# Side-chain requirements of a minibinder against DotN

The target is the bacterial type 4 apparatus protein DotN.

Target sequence: MNVNQTMADNQQRCELKLIASPGSWRLYSARKIDERFKSYEQKIFQRDRYTCQFCGFQARLYQDIVNLDGDYTNNRLSNLVTACCFCAQCFFVESVGVGGYGGGTLIYLPELTQAELNSLCHVLFCAITNDTGYKSSAQNIYRSFKFRSQIVEEKFGEGTSDPAIFGQLMIDSGVNSEEIREKLFKNIRLLPSRAKFRKQIEKWAASALEEIAD

Starting minibinder sequence: MTITITRDGDDLIVIGTDDDTGDTLTFTFSYDDDGNLYRIIVYDDDDGTPDYLFLFKNGYRPRRIS

Modelled complex:
Amino acid sequence: MNVNQTMADNQQRCELKLIASPGSWRLYSARKIDERFKSYEQKIFQRDRYTCQFCGFQARLYQDIVNLDGDYTNNRLSNLVTACCFCAQCFFVESVGVGGYGGGTLIYLPELTQAELNSLCHVLFCAITNDTGYKSSAQNIYRSFKFRSQIVEEKFGEGTSDPAIFGQLMIDSGVNSEEIREKLFKNIRLLPSRAKFRKQIEKWAASALEEIAD
Amino acid sequence: MTITITRDGDDLIVIGTDDDTGDTLTFTFSYDDDGNLYRIIVYDDDDGTPDYLFLFKNGYRPRRIS
Repeated sequence: MNVNQTMADNQQRCELKLIASPGSWRLYSARKIDERFKSYEQKIFQRDRYTCQFCGFQARLYQDIVNLDGDYTNNRLSNLVTACCFCAQCFFVESVGVGGYGGGTLIYLPELTQAELNSLCHVLFCAITNDTGYKSSAQNIYRSFKFRSQIVEEKFGEGTSDPAIFGQLMIDSGVNSEEIREKLFKNIRLLPSRAKFRKQIEKWAASALEEIAD
Repeated sequence: MTITITRDGDDLIVIGTDDDTGDTLTFTFSYDDDGNLYRIIVYDDDDGTPDYLFLFKNGYRPRRIS
């Protein structure tokens, strides 16, 4: 059974897809540093209880805001949702790893949705960072997923597991139709980079250690 | 490492198996009635190792459940 077919239509978790588009990241980035938007951010985070609306990860630090319709000129509150950085970068595949933004690798993984992979990575990275006795196994699981980038490169060519390269190829080919995008990204997931998110992961993991000690 | 992913009804189960030792680390995803992920349970089948959970609703809240 397809997980998306059994999920309720109550808008508590939004469907997460990989998107590559020209120009959206520039508007998104400009908005992030706009002082007028910062008071708006707090309102959205509080509405969402600091919870990523895609993967369910809750944290007070390093959450982002994305636009559900992909139009970064439409900043109505109903179009704006909290997203963790693993989920937010999925909306800007062509920008991942460029100019210090985000980080990840495209992998072939039909068995998990993007949101499920992102949730799992939050747990894996916490286990790796906190050295909870699960560190070695968590590292090996992460490496096993990362190895599936070879399947992407076998299908689409050498270097295409780099999300910026893959995303730019999609943009350059003129793929703008949802149908074609879904075919090209079918069963392809963006695996978050542990190294590029090290600062965030360490902060989140430190909070988890404090809760364990209680 | 061999990764096994199984869906059984509403449950999603991810298992990492060490190819050399056979040891496993298991992640069980729990969904509420609205279909939202609220918990991942992590456990090790090495004997006596406490299971932990990560509560997504309230941030990471590792908690011994056995």

All structures and binding outcomes here are in silico predictions, based on a model's assessment of the interface rather than on measurement.

## The binder's sheet and the DotN helices

The first mutant, I5L/L25F/P62F, alters three strands of the starting design, which is the reference until a mutant improves on it. Binder Ile5 lies against target Glu111 and Leu112, Leu25 against target Tyr134, Ser137 and Ile141, and Pro62 against target Ala208 and Ile212. The combination is predicted to destabilize the complex greatly. Phe62 reaches target Cys126, but the binder shifts, with Leu5 losing target Leu112 and Phe25 losing target Tyr134. The larger rings may prevent the sheet from seating as before.

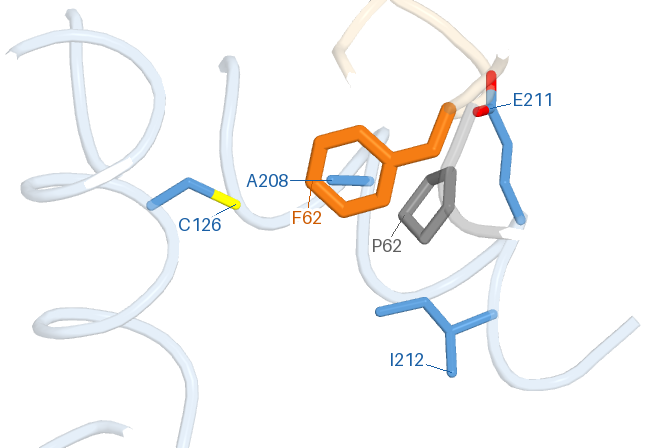
P62F, with the old side chain in gray, the new one in orange, and target Cys126, Ala208, Glu211 and Ile212 in blue. The close-ups each come from a single predicted structure, whose polar contacts are dashed; a bond that most other predictions lack is treated as absent in the text.

L12Y/P62N replaces the same proline along with Leu12, which touches target Leu112 and Glu116 from strand 2. This mutant is expected to be a much weaker binder. Tyr12 keeps only target Glu116, Asn62 merely grazes DotN, and binder Arg7 loses its hydrogen bond to the target backbone. Tyrosine may be too bulky for the leucine's site.

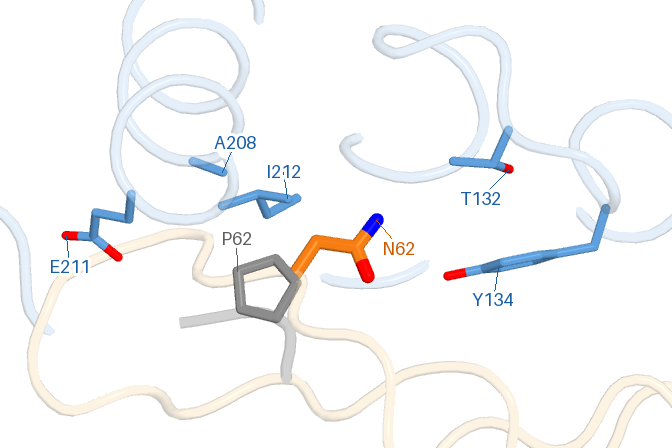
P62N beside target Thr132, Tyr134, Ala208 and Ile212.

I5K/D44L/Y60W changes Ile5, Asp44 on strand 4 beside target Tyr134, and the loop residue Tyr60, which rests on target Phe57 and Cys126. It is predicted to diminish binding sharply. Lys5 forms a salt bridge with target Glu116, but Arg7 again loses its hydrogen bond, and Trp60 moves to target Gln58. The added ion pair apparently cannot offset these disturbances.

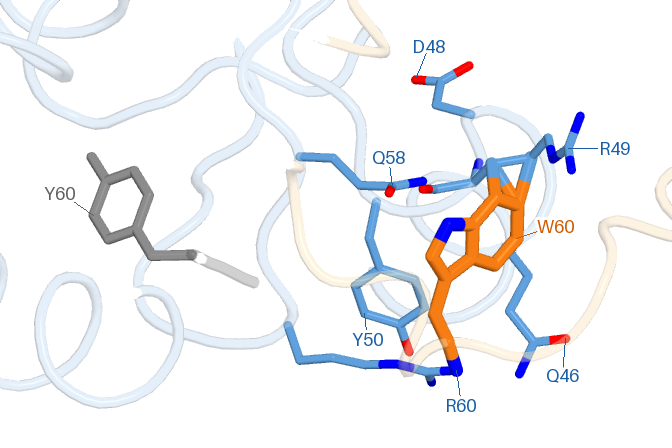
Y60W near target Tyr50, Gln58 and Arg60, with the old binder laid onto the new pose.

## The central aromatics and their neighbours

In F27Y/F29D/L37F, two mutations fall on strand 3, where Phe27 meets target Leu120, Val123, Leu124 and Ile141, and Phe29 meets target Glu116 and Leu120. Loop residue Leu37 only brushes DotN. The mutant is predicted to bind far more weakly. The binder shifts, Tyr27 retains only target Leu120 and Val123, and Asp29 has no lasting contact. A carboxylate probably fits poorly between a leucine and a glutamate.

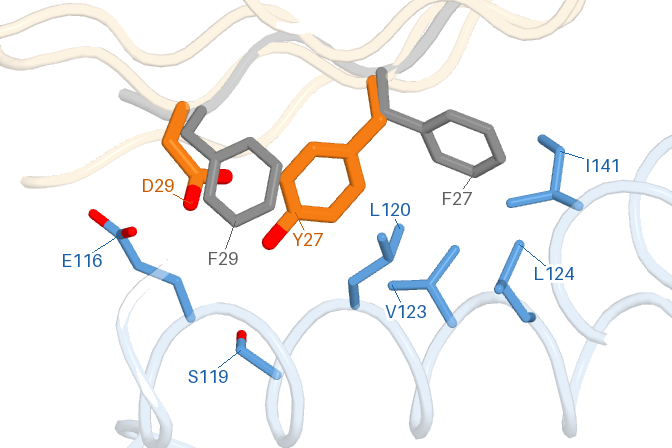
F27Y/F29D against target Glu116, Leu120, Val123, Leu124 and Ile141.

F29H/N36S replaces Phe29 together with Asn36, a loop residue that touches target Gln12 and hydrogen-bonds to the backbone of target Arg13. Marked destabilization is predicted. His29 hardly reaches target Ser119 and Leu120, Ser36 disengages, and binder Tyr31 loses its hydrogen bond to target Glu116. The smaller, more polar ring likely covers the helix less well.

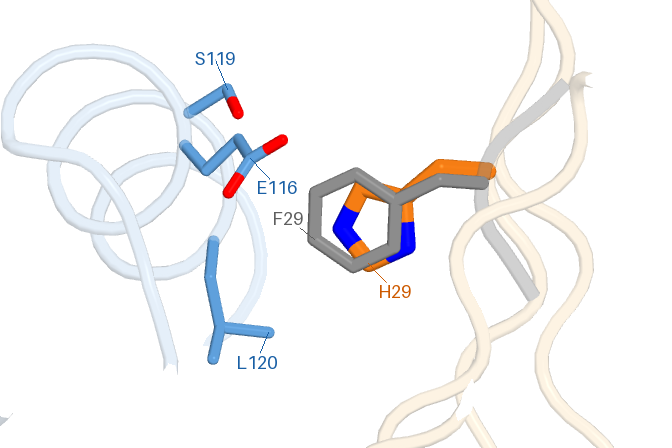
F29H with target Glu116, Ser119 and Leu120.

I3A/Y60W enlarges Tyr60 and shortens Ile3, which sits on strand 1 against target Ile141, Ser144 and Phe145. The expected result is a far weaker binder. Trp60 contacts target Phe57, Gln58 and His122, whereas Ala3 reaches only target Ile141. The short methyl group plausibly leaves a gap, although the tryptophan may also contribute to the loss.

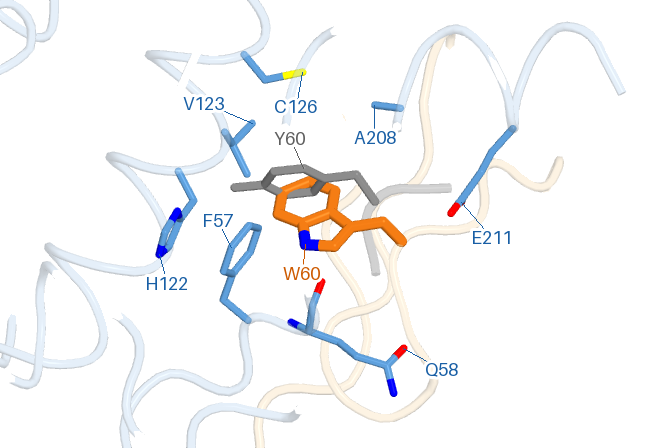
Y60W among target Phe57, Gln58, His122 and Cys126.

F29H/D44M alters the ring over target Leu120 and the aspartate next to target Tyr134. These mutations are predicted to diminish binding substantially. Met44 touches target Gly133 and Tyr134, yet His29 again makes only marginal contact. Its recurrence with a different partner mutation suggests that the histidine is costly.

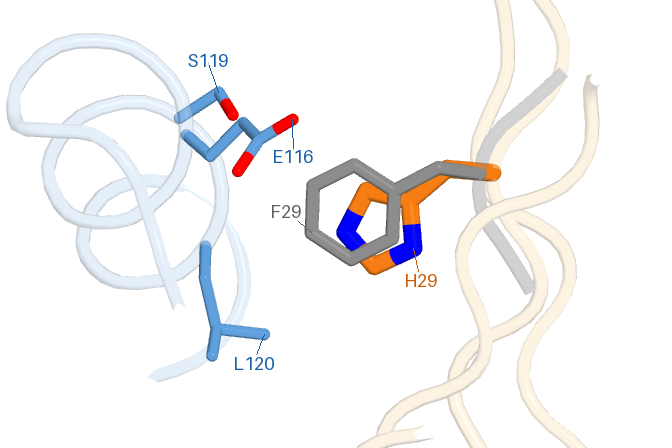
F29H facing target Glu116, Ser119 and Leu120.

R7K/L37F changes the lightly engaged Leu37 and strand 1 residue Arg7, which both hydrogen-bonds to the backbone of target Glu111 and forms a salt bridge with target Glu116. The complex is predicted to be strongly destabilized. Phe37 gains contacts with target Arg13 and Ser119, but Lys7 holds neither of arginine's partners. Charge alone seems insufficient, perhaps because bridging both sites requires the branched guanidinium group.

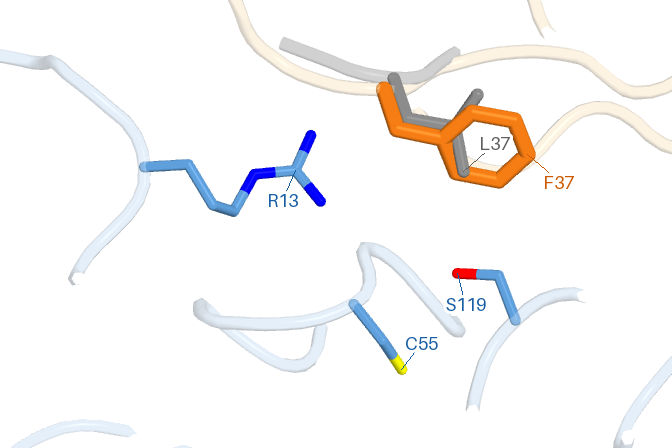
L37F next to target Arg13, Cys55 and Ser119.

## The flanks of the hydrophobic patch

I5L/L12Y/K57R replaces both binder residues that cover target Leu112, as well as Lys57, a loop residue that skims target Thr51 and Gln58. This mutant is expected to bind much more weakly. No reliable bound arrangement emerges, so contacts cannot explain the result.

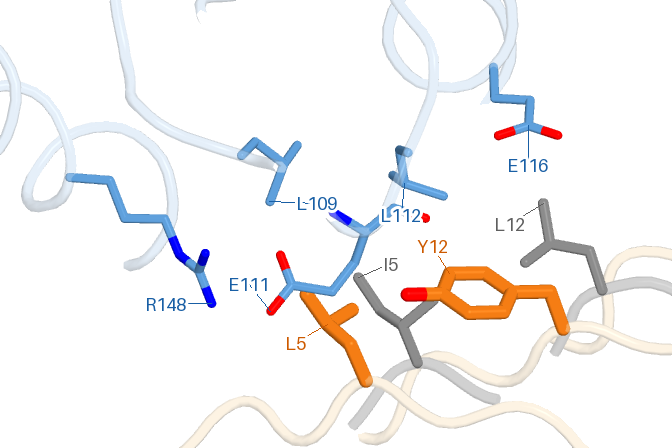
I5L/L12Y with target Leu109, Glu111, Leu112 and Glu116.

G16V/F54M concerns Gly16 on strand 2, scarcely in contact with target Ile141, and Phe54 on strand 5, which covers target Val123 and Cys126. Predicted binding falls steeply. Val16 now meets target Ile141, but binder Leu25 loses that contact, and Met54 gives up target Cys126. The valine may simply displace a neighbour, while methionine lacks the ring's broad face.

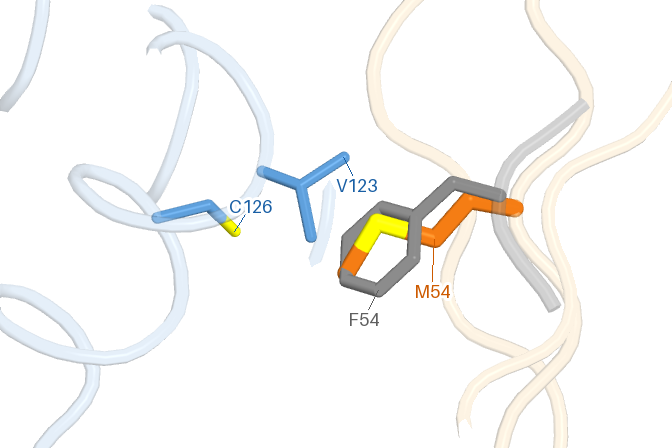
F54M beside target Val123 and Cys126.

Y60V/R61N removes the ring on target Phe57 and Cys126 and the strand 6 arginine beside target Glu211. Predicted binding is essentially unchanged, and the reference is retained. The Val60 backbone hydrogen-bonds to target Gln58, and Asn61 to target Glu211. These polar contacts may compensate for the lost packing.

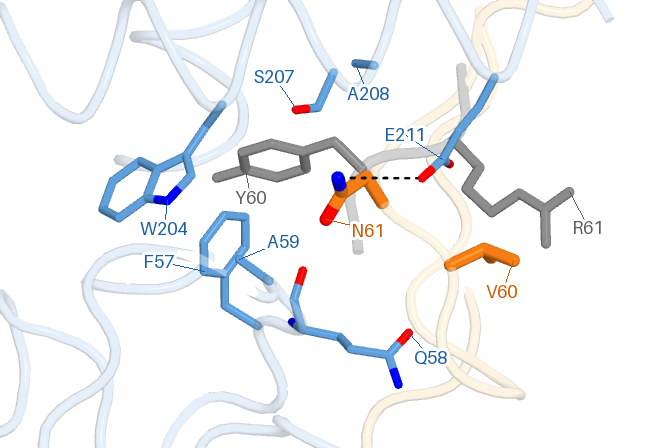
Y60V/R61N near target Phe57, Gln58 and Glu211, with the old binder superimposed on the new pose.

R7E/F56Y reverses the charge facing target Glu116 and adds a hydroxyl to Phe56, a loop residue nestled among target Gly56, Phe57, Ser119 and Val123. The mutant is expected to be a weaker binder. Glu7 disengages, and Tyr56 only grazes target Gly56 and Gln58. Charge repulsion and the cost of burying a hydroxyl are both plausible causes.

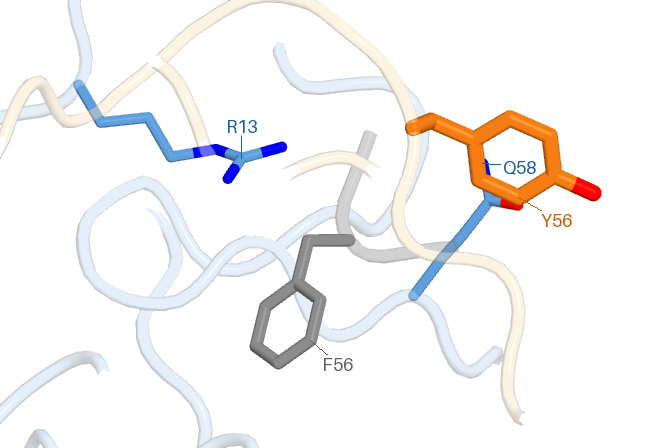
F56Y with target Arg13 and Gln58, the old binder overlaid on the new pose.

F27Y/T49V/K57Y combines a change to Phe27, in the middle of the target's aliphatic patch, with changes to loop residues Thr49 and Lys57, which make little or no contact. It is predicted to destabilize the complex severely. The binder shifts and Tyr27 loses target Leu120 and Val123, while neither loop residue gains a hold. Both Tyr27 mutants thus move the binder, suggesting that this nonpolar site accommodates a hydroxyl poorly.

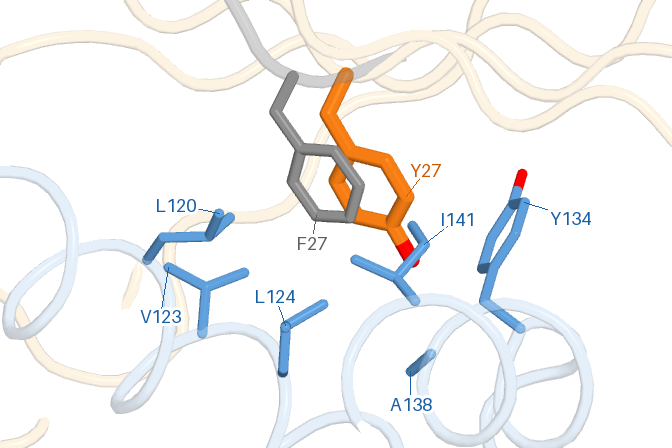
F27Y among target Leu120, Val123, Leu124 and Ile141.

## The binder's C-terminal strands and loop

D44I/P62E replaces the aspartate beside target Tyr134 and the proline on target Ala208 and Ile212. The pair is predicted to boost binding and becomes the reference. Glu62 hydrogen-bonds to target Tyr134, while Ile44 has no persistent contact in this model. Glutamate may offer a reach and an acceptor that phenylalanine and asparagine do not combine, although the two mutations are not tested separately.

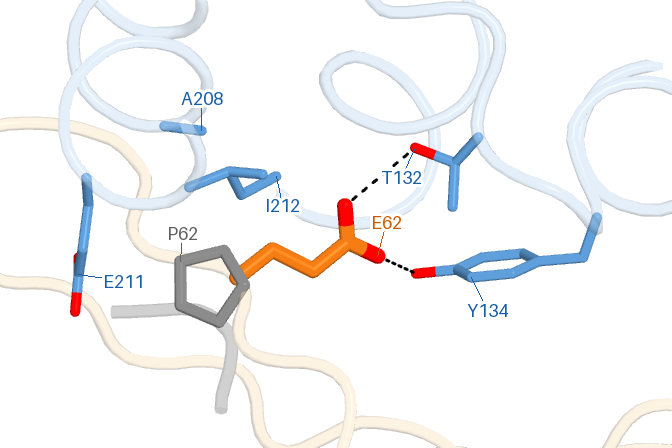
P62E beside target Thr132, Tyr134, Ala208 and Ile212.

On this background, R7Y/V42I/E62P changes the bridging Arg7 and two partners of target Tyr134, Val42 on strand 4 and Glu62. The mutant is predicted to bind far more weakly than the new reference. The binder shifts, Tyr7 finds no steady partner, and Pro62 trades the hydrogen bond for contact with target Ala208. Losing two polar anchors probably outweighs the contact Ile42 gains with target Val123.

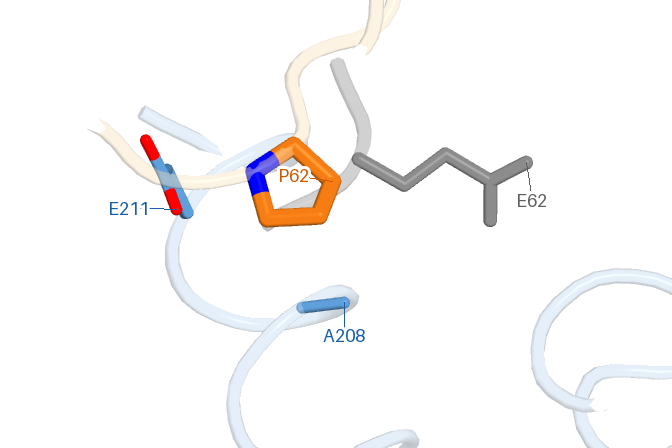
E62P near target Ala208 and Glu211, with the old binder laid onto the new pose.

F54N/Y60F alters the ring on target Val123 and Cys126, and also Tyr60, which in this reference touches target Phe57, Cys126, Trp204 and Ala205 and hydrogen-bonds to target His122. The mutations are predicted to diminish binding. Asn54 loses contact, and Phe60 touches only target Ala208. A small amide is probably a poor substitute for a ring on this nonpolar surface.

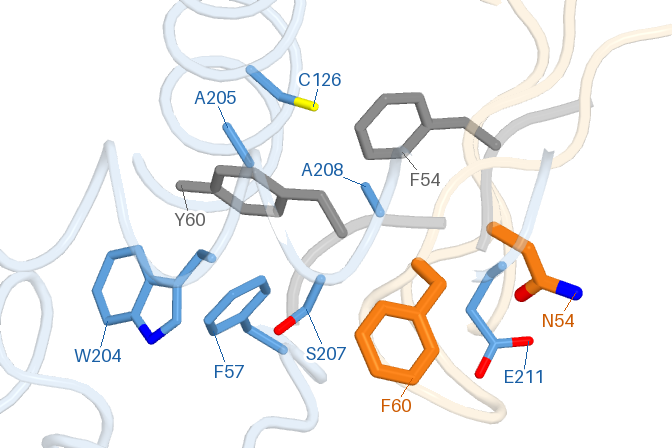
F54N/Y60F with target Phe57, Cys126, Trp204 and Ala208.

L53E/Y60F/R61K makes the same change to Tyr60, along with changes to Leu53, a strand 5 residue without steady contact, and Arg61, which hydrogen-bonds to target Ser207 and touches target Glu211. This mutant is predicted to bind more tightly and becomes the reference. Phe60 settles among target Phe57, His122, Val123, Cys126 and Ala208. Lys61 bonds to the backbone of target Ser207 and lies along target Ala208 and Ile212, while Glu53 stays out of contact. Phe60 may pack well only when binder Phe54 is retained, but no single mutation can be credited.

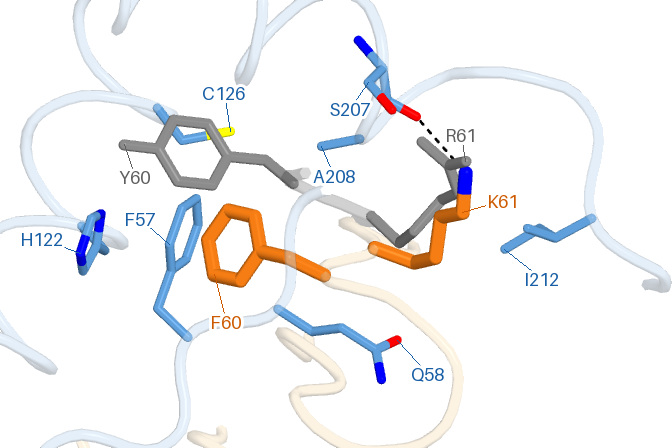
Y60F/R61K among target Phe57, His122, Cys126, Ser207, Ala208 and Ile212.

## The interface as a whole

The best design carries D44I/L53E/Y60F/R61K/P62E and is expected to be a much stronger binder than the start. In its confidently modelled interface, Ile44 touches target Tyr134, and Glu62 hydrogen-bonds to target Asn130 and, through its backbone, to target Ala208. The earlier bond to target Tyr134 therefore seems to be only one option for this glutamate.

Final sequence: MTITITRDGDDLIVIGTDDDTGDTLTFTFSYDDDGNLYRIIVYIDDDGTPDYEFLFKNGFKERRIS

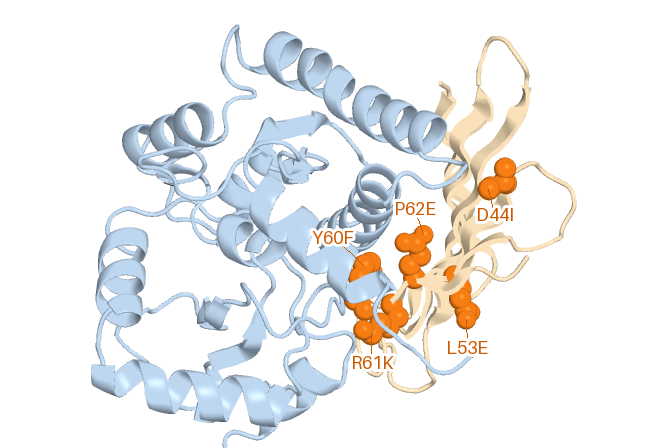
The final complex, with DotN in pale blue, the binder in pale orange and side chains that differ from the start as orange spheres.

The predictions favor a hydrophobic binder face in which Phe27, Phe29, Phe54 and Phe56 cover the target helix from Ser119 to Cys126, joined by Phe60 in the best design. Around them, aliphatic side chains are preferred: Ile5 and Leu12 at target Leu112, and Ile3 and Leu25 at target Ile141. Polar anchors belong at the edges, with Arg7 bridging target Glu111 and Glu116, and Lys61 and Glu62 engaging the target's C-terminal helix.

The predictions disfavor mutants that add hydroxyls or other polar groups to the central phenylalanines, shorten Ile3, replace Arg7, or introduce bulk as Tyr12 or Trp60. Because every mutant combines several mutations, these preferences remain inferences, best supported where different mutants agree, as at binder positions 7, 27, 29 and 54.